Mutating a nanobody against an AtuA-like protein

The starting design is a 120-residue nanobody set against strands and loops of an AtuA-like ferredoxin-fold domain-containing protein from an unclassified Geomicrobium. All structures and binding outcomes here are computed predictions, with nothing measured in an assay.

Target: MKTIRLHEVAHARAGDKGEDTTISVFLYDDTYYDQIVEQIGAEQVRAHFTGIASGVVECFLLPQLAAVHYVIRGTRKGGVAAALELDAHGKSLGWHLLQMHVKL

Starting binder: QVQLQESGGGLVQPGGSLRLSCAASGLTDPIYIESWYRQAPGKERELVATTSSTDGSTQYADSVKGRFTISRDNAKNTVSLQMNSLKPEDTAVYYCNLEVFDRRDIDDYWGQGTQVTVSS

This is the structural model for those sequences.
Amino acid sequence: MKTIRLHEVAHARAGDKGEDTTISVFLYDDTYYDQIVEQIGAEQVRAHFTGIASGVVECFLLPQLAAVHYVIRGTRKGGVAAALELDAHGKSLGWHLLQMHVKL
Amino acid sequence: QVQLQESGGGLVQPGGSLRLSCAASGLTDPIYIESWYRQAPGKERELVATTSSTDGSTQYADSVKGRFTISRDNAKNTVSLQMNSLKPEDTAVYYCNLEVFDRRDIDDYWGQGTQVTVSS
């Protein structure tokens, strides 16, 4: 098994939904879809957003697109999203999610 | 071009029920996420309920679990939100949201909103 960063096998799109942020993760192909999505479930993503989001994470599987759609609660004002932008120079919450590690 | 139209809002007493509907025209893609958001005066828009076209799975905000039910009528391209046991805290403009997935792109559509007022 090899540990990789999610950005090596996926890209992401983020959407601003007021108090919340949506993030969709699209794998480049579906070869390891089931194995990868097991490692980036709602609880793993919630842990990865500790200090950034104050709420829960909800997860929707889109296997027909080799994708996963997340609703990340509490990313506006009550979190550290503004501090992340200042510290990360143009990084986005989608890119933050793509820094997660997965084992293949 | 997808267009969304909400209906079913109104004035209701605490403990009452309403059923919101969101009709989508021009929706042809098979993969999409439908959600209801609400925005109370002076607050940010918040997610209420979500359903996925791929498996029909649903998610609800904790504040509405057990009281609200999201459902979809595929023949009419309509998603509904059944709202029971309504509370004054549920007073808001409710917005239908549709995220349509086209390969690596997401098209995001919003209705104009429908007012729900829960008051004695």

Numbering is sequential along each chain, not by an antibody scheme. The binder's CDR3 lies across the target's His11, Arg13, Lys17, Phe26 and His69, while CDR1 and CDR2 meet the stretch from Glu58 to Leu65. The framework joins in at the target's Lys17, Glu19, Val71 and Arg76. Below, mutated residues always belong to the binder, and the residues they touch to the target.

1. Ile31 rests on Gln64 and Leu65, Asp102 has no steady partner, and Arg104 lies against His11 and Tyr28. Are Ile31 to Val, Asp102 to Val and Arg104 to Asn a predicted upgrade? Yes, and this becomes the running best. Val31 adds Leu62, Val102 grazes Phe26 and Leu65, and Asn104 trades Tyr28 for a backbone hydrogen bond to His11. Any of these could contribute.

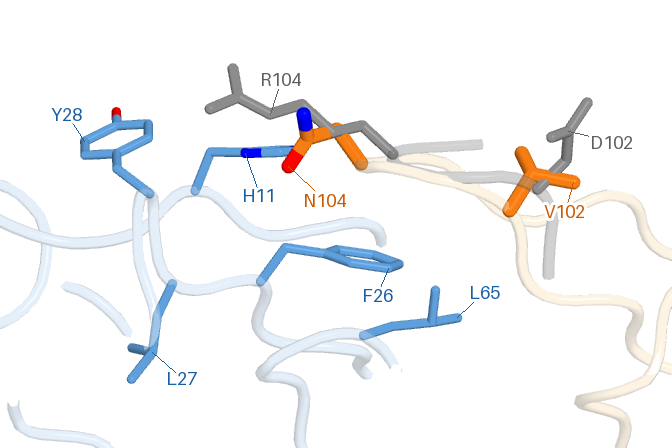
Arg104 to Asn and Asp102 to Val near the target's His11, Phe26, Tyr28 and Leu65, with old side chains gray, new ones orange and target residues blue. Throughout, dashed lines are the polar contacts of just the one model drawn; the text follows the consensus of the predictions, so the two can differ.

2. Ser52 brushes Phe60 and Leu62, Phe101 sits against Phe26, Leu62 and His69, and Asn104 holds His11. How do Ser52 to Gly, Phe101 to Trp and Asn104 to Arg rate for predicted binding? Very harmful, most likely. Gly52 loses contact, Trp101 hydrogen-bonds to Ser24, and Arg104's backbone bond goes to Arg13. Framework bonds to the target's Glu19 and Asp20 vanish, so the larger ring may shift the binder.

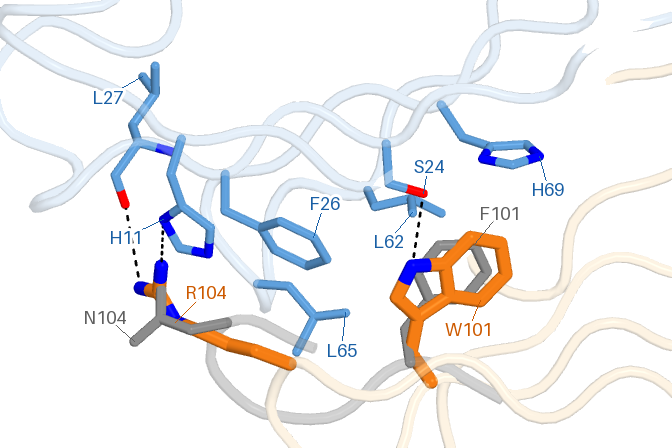
Phe101 to Trp and Asn104 to Arg near the target's His11, Ser24, Phe26 and His69.

3. Asn97 hydrogen-bonds to Lys17, Asp108 forms a salt bridge with it, and Asn104 holds His11. How should Asn97 to Thr, Asn104 to Val and Asp108 to Leu rank against the running best? Far below it in predicted binding. No reliable pose emerges, so new contacts are unknown. Removing polar partners from a charged lysine is a plausible cause.

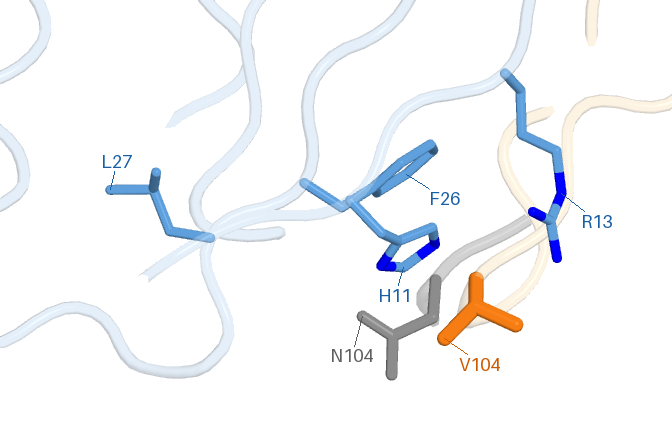
Asn104 to Val, laid onto the earlier design's pose, near the target's His11, Arg13 and Phe26.

4. Ser52 skims Phe60 and Leu62, Val102 grazes Phe26 and Leu65, and Ile106 rests on Arg13. Would Ser52 to Leu, Val102 to Asp and Ile106 to Val disrupt binding? No, they are predicted to enhance it, and all carry forward. Leu52 settles onto Phe60 and Leu62, while the other two keep their contacts. Covering that hydrophobic patch may outweigh the lost bond between binder Asn97 and target Lys17.

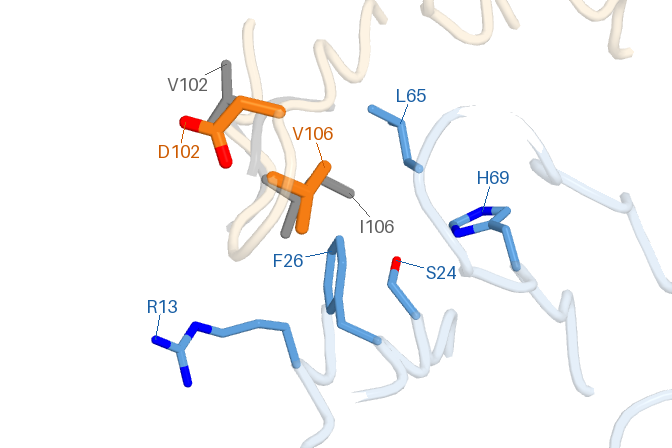
Ile106 to Val and Val102 to Asp near the target's Arg13, Phe26 and Leu65.

5. Leu52 covers Phe60 and Leu62, Glu99 pairs with Lys17 and hydrogen-bonds to His69, and Asp102 grazes Phe26 and Leu65. Where do Leu52 to Met, Glu99 to Gly and Asp102 to Glu land? Below the running best, by prediction. Met52 and Glu102 keep the same partners, but Gly99 has none, making its lost polar bonds the likeliest cost.

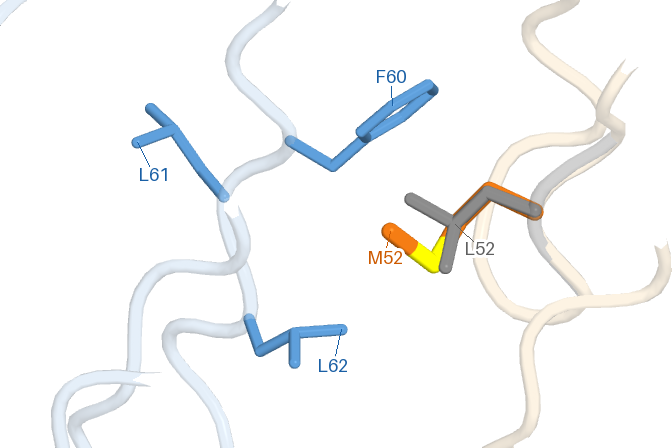
Leu52 to Met beside the target's Phe60, Leu61 and Leu62.

6. Glu34 has no steady partner, Thr50 rests on Phe60, and Asn104 bonds through its backbone to His11. Are Glu34 to Asp, Thr50 to Ile and Asn104 to Arg predicted to strengthen or weaken binding? To strengthen it, giving a new running best. Asp34 stays free, Ile50 offers Phe60 a more hydrophobic surface, and Arg104 adds packing on His11. Binder Arg45 and Asn97 also gain hydrogen bonds to target Lys17, so the benefit may be shared.

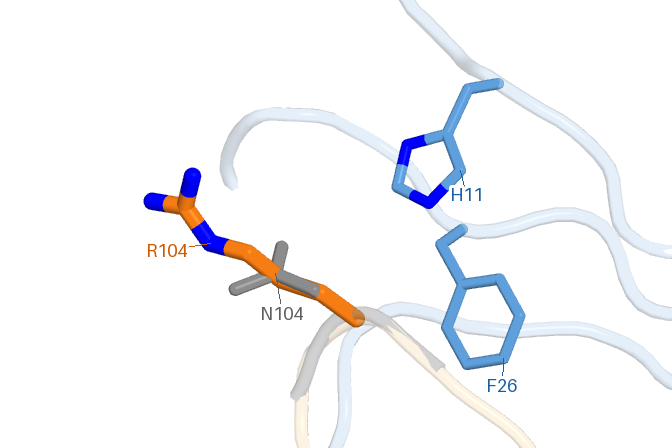
Asn104 to Arg beside the target's His11 and Phe26.

7. Leu52 covers Phe60 and Leu62, Phe101 nestles among Phe26, Leu62, Leu65 and His69, and Asp105 pairs with Arg13. Are Leu52 to Gly, Phe101 to Tyr and Asp105 to Tyr an upgrade? No, they are a large predicted downgrade. Tyr101 hydrogen-bonds to Ser24 and His69, but Gly52 loses contact and Tyr105 only skims Arg13. The new bonds apparently fail to offset the lost packing and salt bridge.

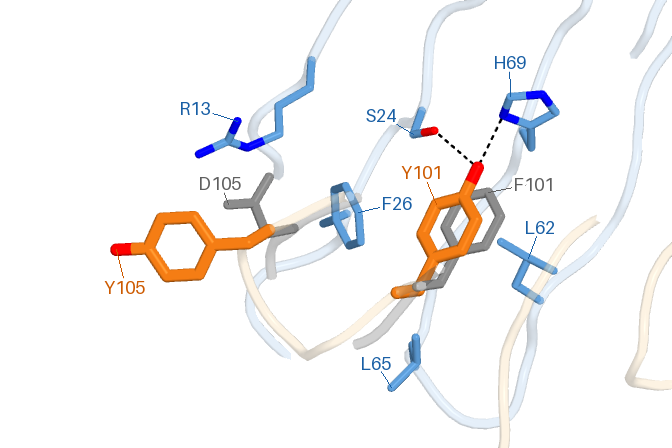
Phe101 to Tyr and Asp105 to Tyr near the target's Arg13, Ser24, Phe26 and His69.

8. Glu99 bonds to Lys17, Thr22 and His69, Arg103 leans on Leu65, and Val106 on Arg13 and Phe26. How do Glu99 to Tyr, Arg103 to Trp and Val106 to Tyr rate for predicted binding? Neutral, most likely, so the running best stays. Tyr99 hydrogen-bonds to Lys17 and Thr22, Trp103 adds Asp29 and Ala66, and Tyr106 hydrogen-bonds to Arg13. These contacts may just balance the lost salt bridge and other bonds to Lys17.

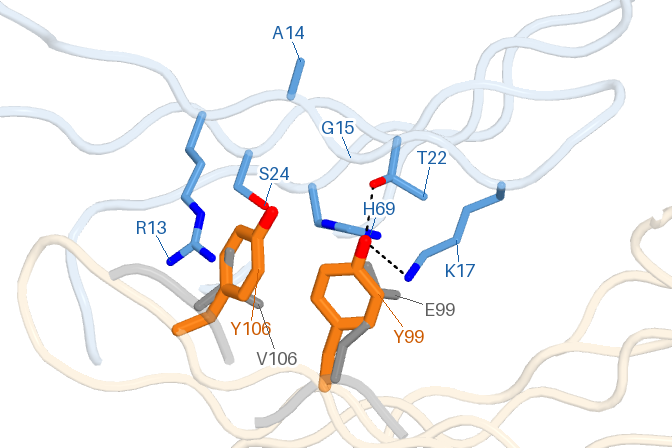
Glu99 to Tyr and Val106 to Tyr near the target's Arg13, Lys17, Thr22 and His69.

9. Ile33, Ile50 and Leu52 all lie on Phe60, with Ile33 also on His69 and Leu52 on Leu62. How should Ile33 to Leu, Ile50 to Arg and Leu52 to Asp rank? Far below the running best in predicted binding. Only Arg50 still meets Phe60, while Leu33 keeps His69 and Asp52 merely brushes Leu62. Charged groups probably make poor cover for this hydrophobic patch.

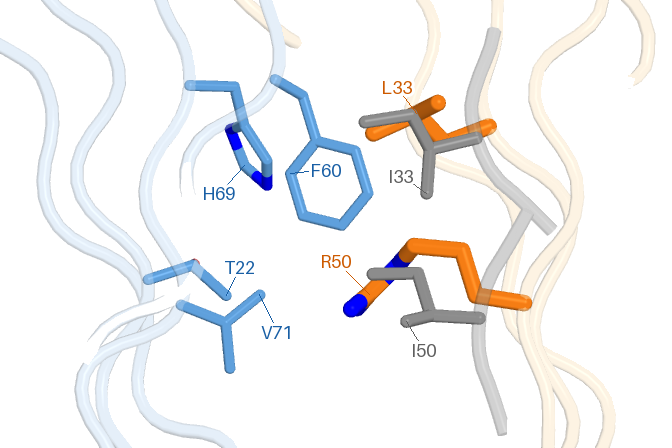
Ile50 to Arg and Ile33 to Leu near the target's Phe60, His69 and Val71.

10. Val31 rests on Gln64 and Leu65, Val100 has no steady partner, and Arg104 holds His11. Would Val31 to Ile, Val100 to Ala and Arg104 to Gly disrupt binding? No, predicted binding looks undisturbed, and the running best stands. Ile31 keeps both partners and Ala100 stays free. Gly104 retains the backbone bond to His11, suggesting the side chain there is dispensable.

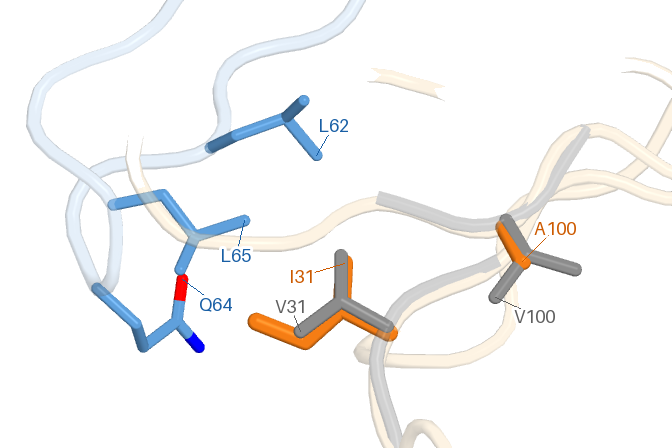
Val31 to Ile and Val100 to Ala near the target's Leu62, Gln64 and Leu65.

11. Val31 meets Gln64 and Leu65, Ser57 brushes Phe60, and Val106 meets Arg13 and Phe26. Where do Val31 to Gly, Ser57 to Gly and Val106 to Ile land? Far below the running best, by prediction. Ile106 keeps its partners, but Gly31 hardly reaches the target and Gly57 loses contact. The glycines may both remove packing and loosen the loops.

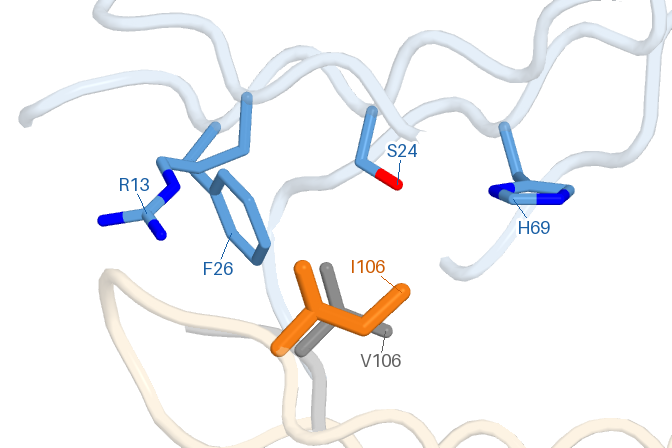
Val106 to Ile near the target's Arg13, Ser24 and Phe26.

12. Ile50 rests on Phe60, Phe101 sits among Phe26, Leu62, Leu65 and His69, and Asp105 pairs with Arg13. Are Ile50 to Asn, Phe101 to Lys and Asp105 to His predicted to strengthen or weaken binding? Neither, and the running best stays. Asn50 keeps Phe60, Lys101 gives up Phe26 but hydrogen-bonds to Ser24 and His69, and His105 loses the salt bridge. New contacts from binder Leu47 to target Val71 and Arg73 may help compensate.

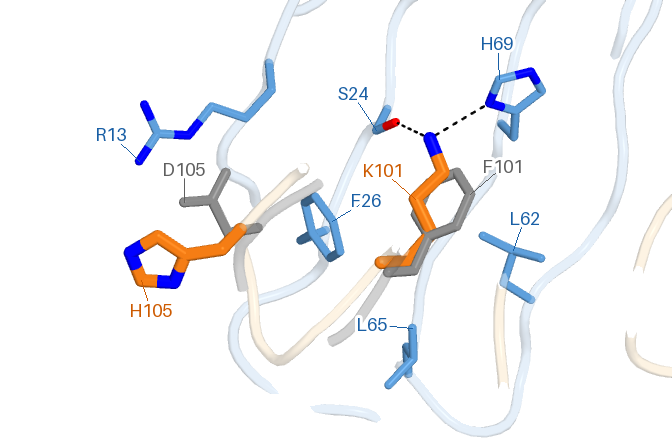
Phe101 to Lys and Asp105 to His near the target's Arg13, Ser24, Phe26 and His69.

13. Ile33 lies on Phe60 and His69, Ile50 rests on Phe60, and Ser57 grazes it. Are Ile33 to Val, Ile50 to Met and Ser57 to Gly an upgrade? No, they are a steep predicted downgrade. Met50 adds Val71, but Val33, Gly57 and the binder's unchanged Leu52 all leave Phe60. Uncovering that ring probably hurts, as may binder Glu46 approaching the like-charged target Glu19.

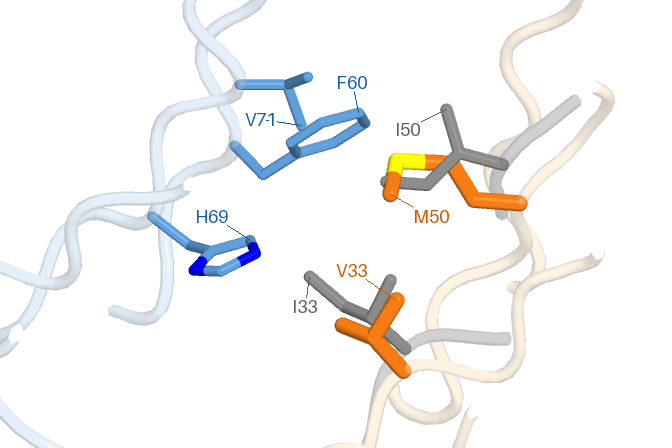
Ile50 to Met and Ile33 to Val near the target's Phe60, His69 and Val71.

14. Val31 touches Gln64 and Leu65, Arg104 holds His11, and Asp108 pairs with Lys17. How do Val31 to Thr, Arg104 to Val and Asp108 to Leu rate for predicted binding? Harmful, most likely. Thr31 loses Gln64, Val104 keeps only the backbone bond, and Leu108 lies against Lys17 without balancing its charge. The lost salt bridge is a reasonable suspect.

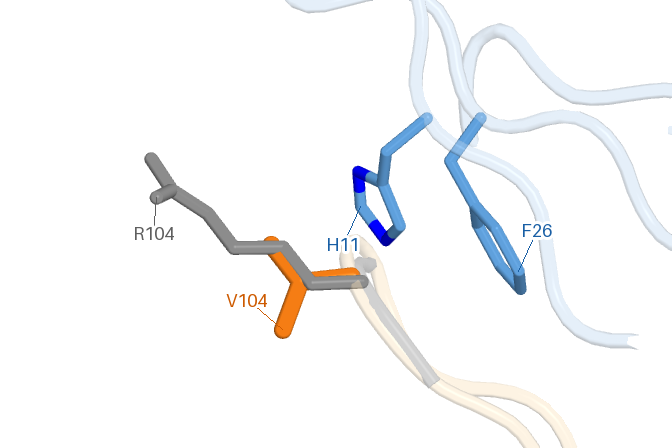
Arg104 to Val beside the target's His11 and Phe26.

15. Thr54 brushes Gln64, Phe101 sits among Phe26, Leu62, Leu65 and His69, and Arg103 leans on Leu65. How should Thr54 to Glu, Phe101 to Tyr and Arg103 to Asn rank? Far below the running best in predicted binding. Glu54 bonds to Gln64's backbone and Tyr101 to Ser24 and His69, while Asn103 only skims Leu65 and Phe26. Framework bonds to the target's Lys17 and Asp20 disappear, so the new contacts may come at the expense of overall fit.

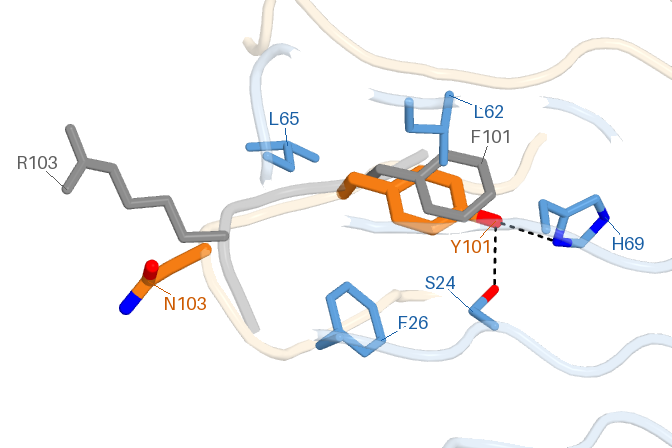
Phe101 to Tyr and Arg103 to Asn near the target's Ser24, Phe26, Leu65 and His69.

16. Val31 meets Gln64 and Leu65, Phe101 meets Phe26, Leu62, Leu65 and His69, and Arg103 meets Leu65. Would Val31 to Ala, Phe101 to Met and Arg103 to Lys disrupt binding? Yes, severely, by prediction. Ala31 loses Gln64, Met101 loses Phe26, and Lys103 makes only glancing contacts. Thinner packing here, with lost framework bonds to the target's Lys17 and Asp20, could explain the drop.

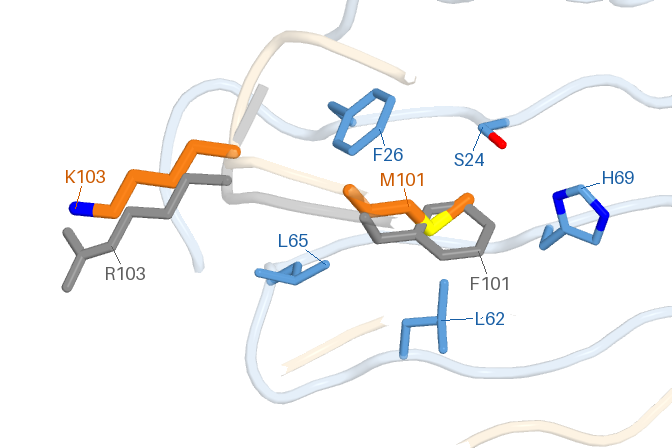
Phe101 to Met and Arg103 to Lys near the target's Phe26, Leu62, Leu65 and His69.

Design 6 is the overall best, with a confidently modelled interface and far better predicted binding than the start. It carries Ile31 to Val, Glu34 to Asp, Thr50 to Ile, Ser52 to Leu and Ile106 to Val.

Final binder: QVQLQESGGGLVQPGGSLRLSCAASGLTDPVYIDSWYRQAPGKERELVAITLSTDGSTQYADSVKGRFTISRDNAKNTVSLQMNSLKPEDTAVYYCNLEVFDRRDVDDYWGQGTQVTVSS

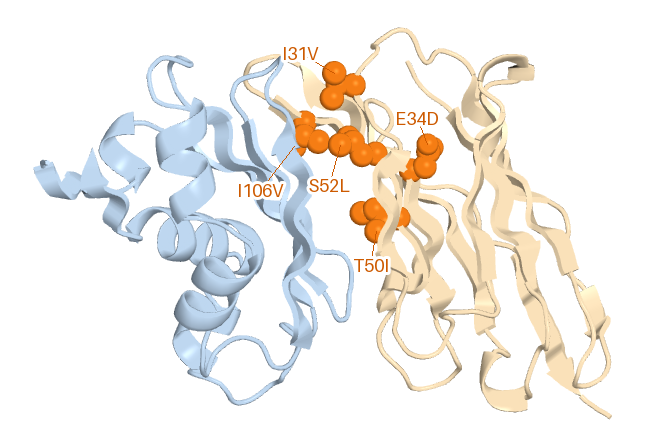
The final complex, with the target pale blue, the binder pale orange and side chains that differ from the start as orange spheres.

Because mutations come in groups, lessons about single positions remain inferences. The predictions favor hydrophobic cover for the target's Phe60 and Leu62, from binder Ile33, Ile50 and Leu52, and Val or Ile at binder position 31 against target Gln64 and Leu65. Phe is the preferred choice at binder position 101. Lys there appears in a level design, while Trp, Tyr and Met appear only in much poorer ones.

The predictions also favor polar partners for the target's Lys17, notably binder Glu99 and Asp108, although Tyr99 can be accommodated. Binder Asp105 suits target Arg13, but that salt bridge looks less essential, and position 104 seems to need mainly its backbone bond to target His11. They disfavor glycine at binder positions 31, 52, 57 and 99, Leu at 108, charges at 50 and 52 together, and changes that cost the framework its hold on the target's Glu19 and Asp20.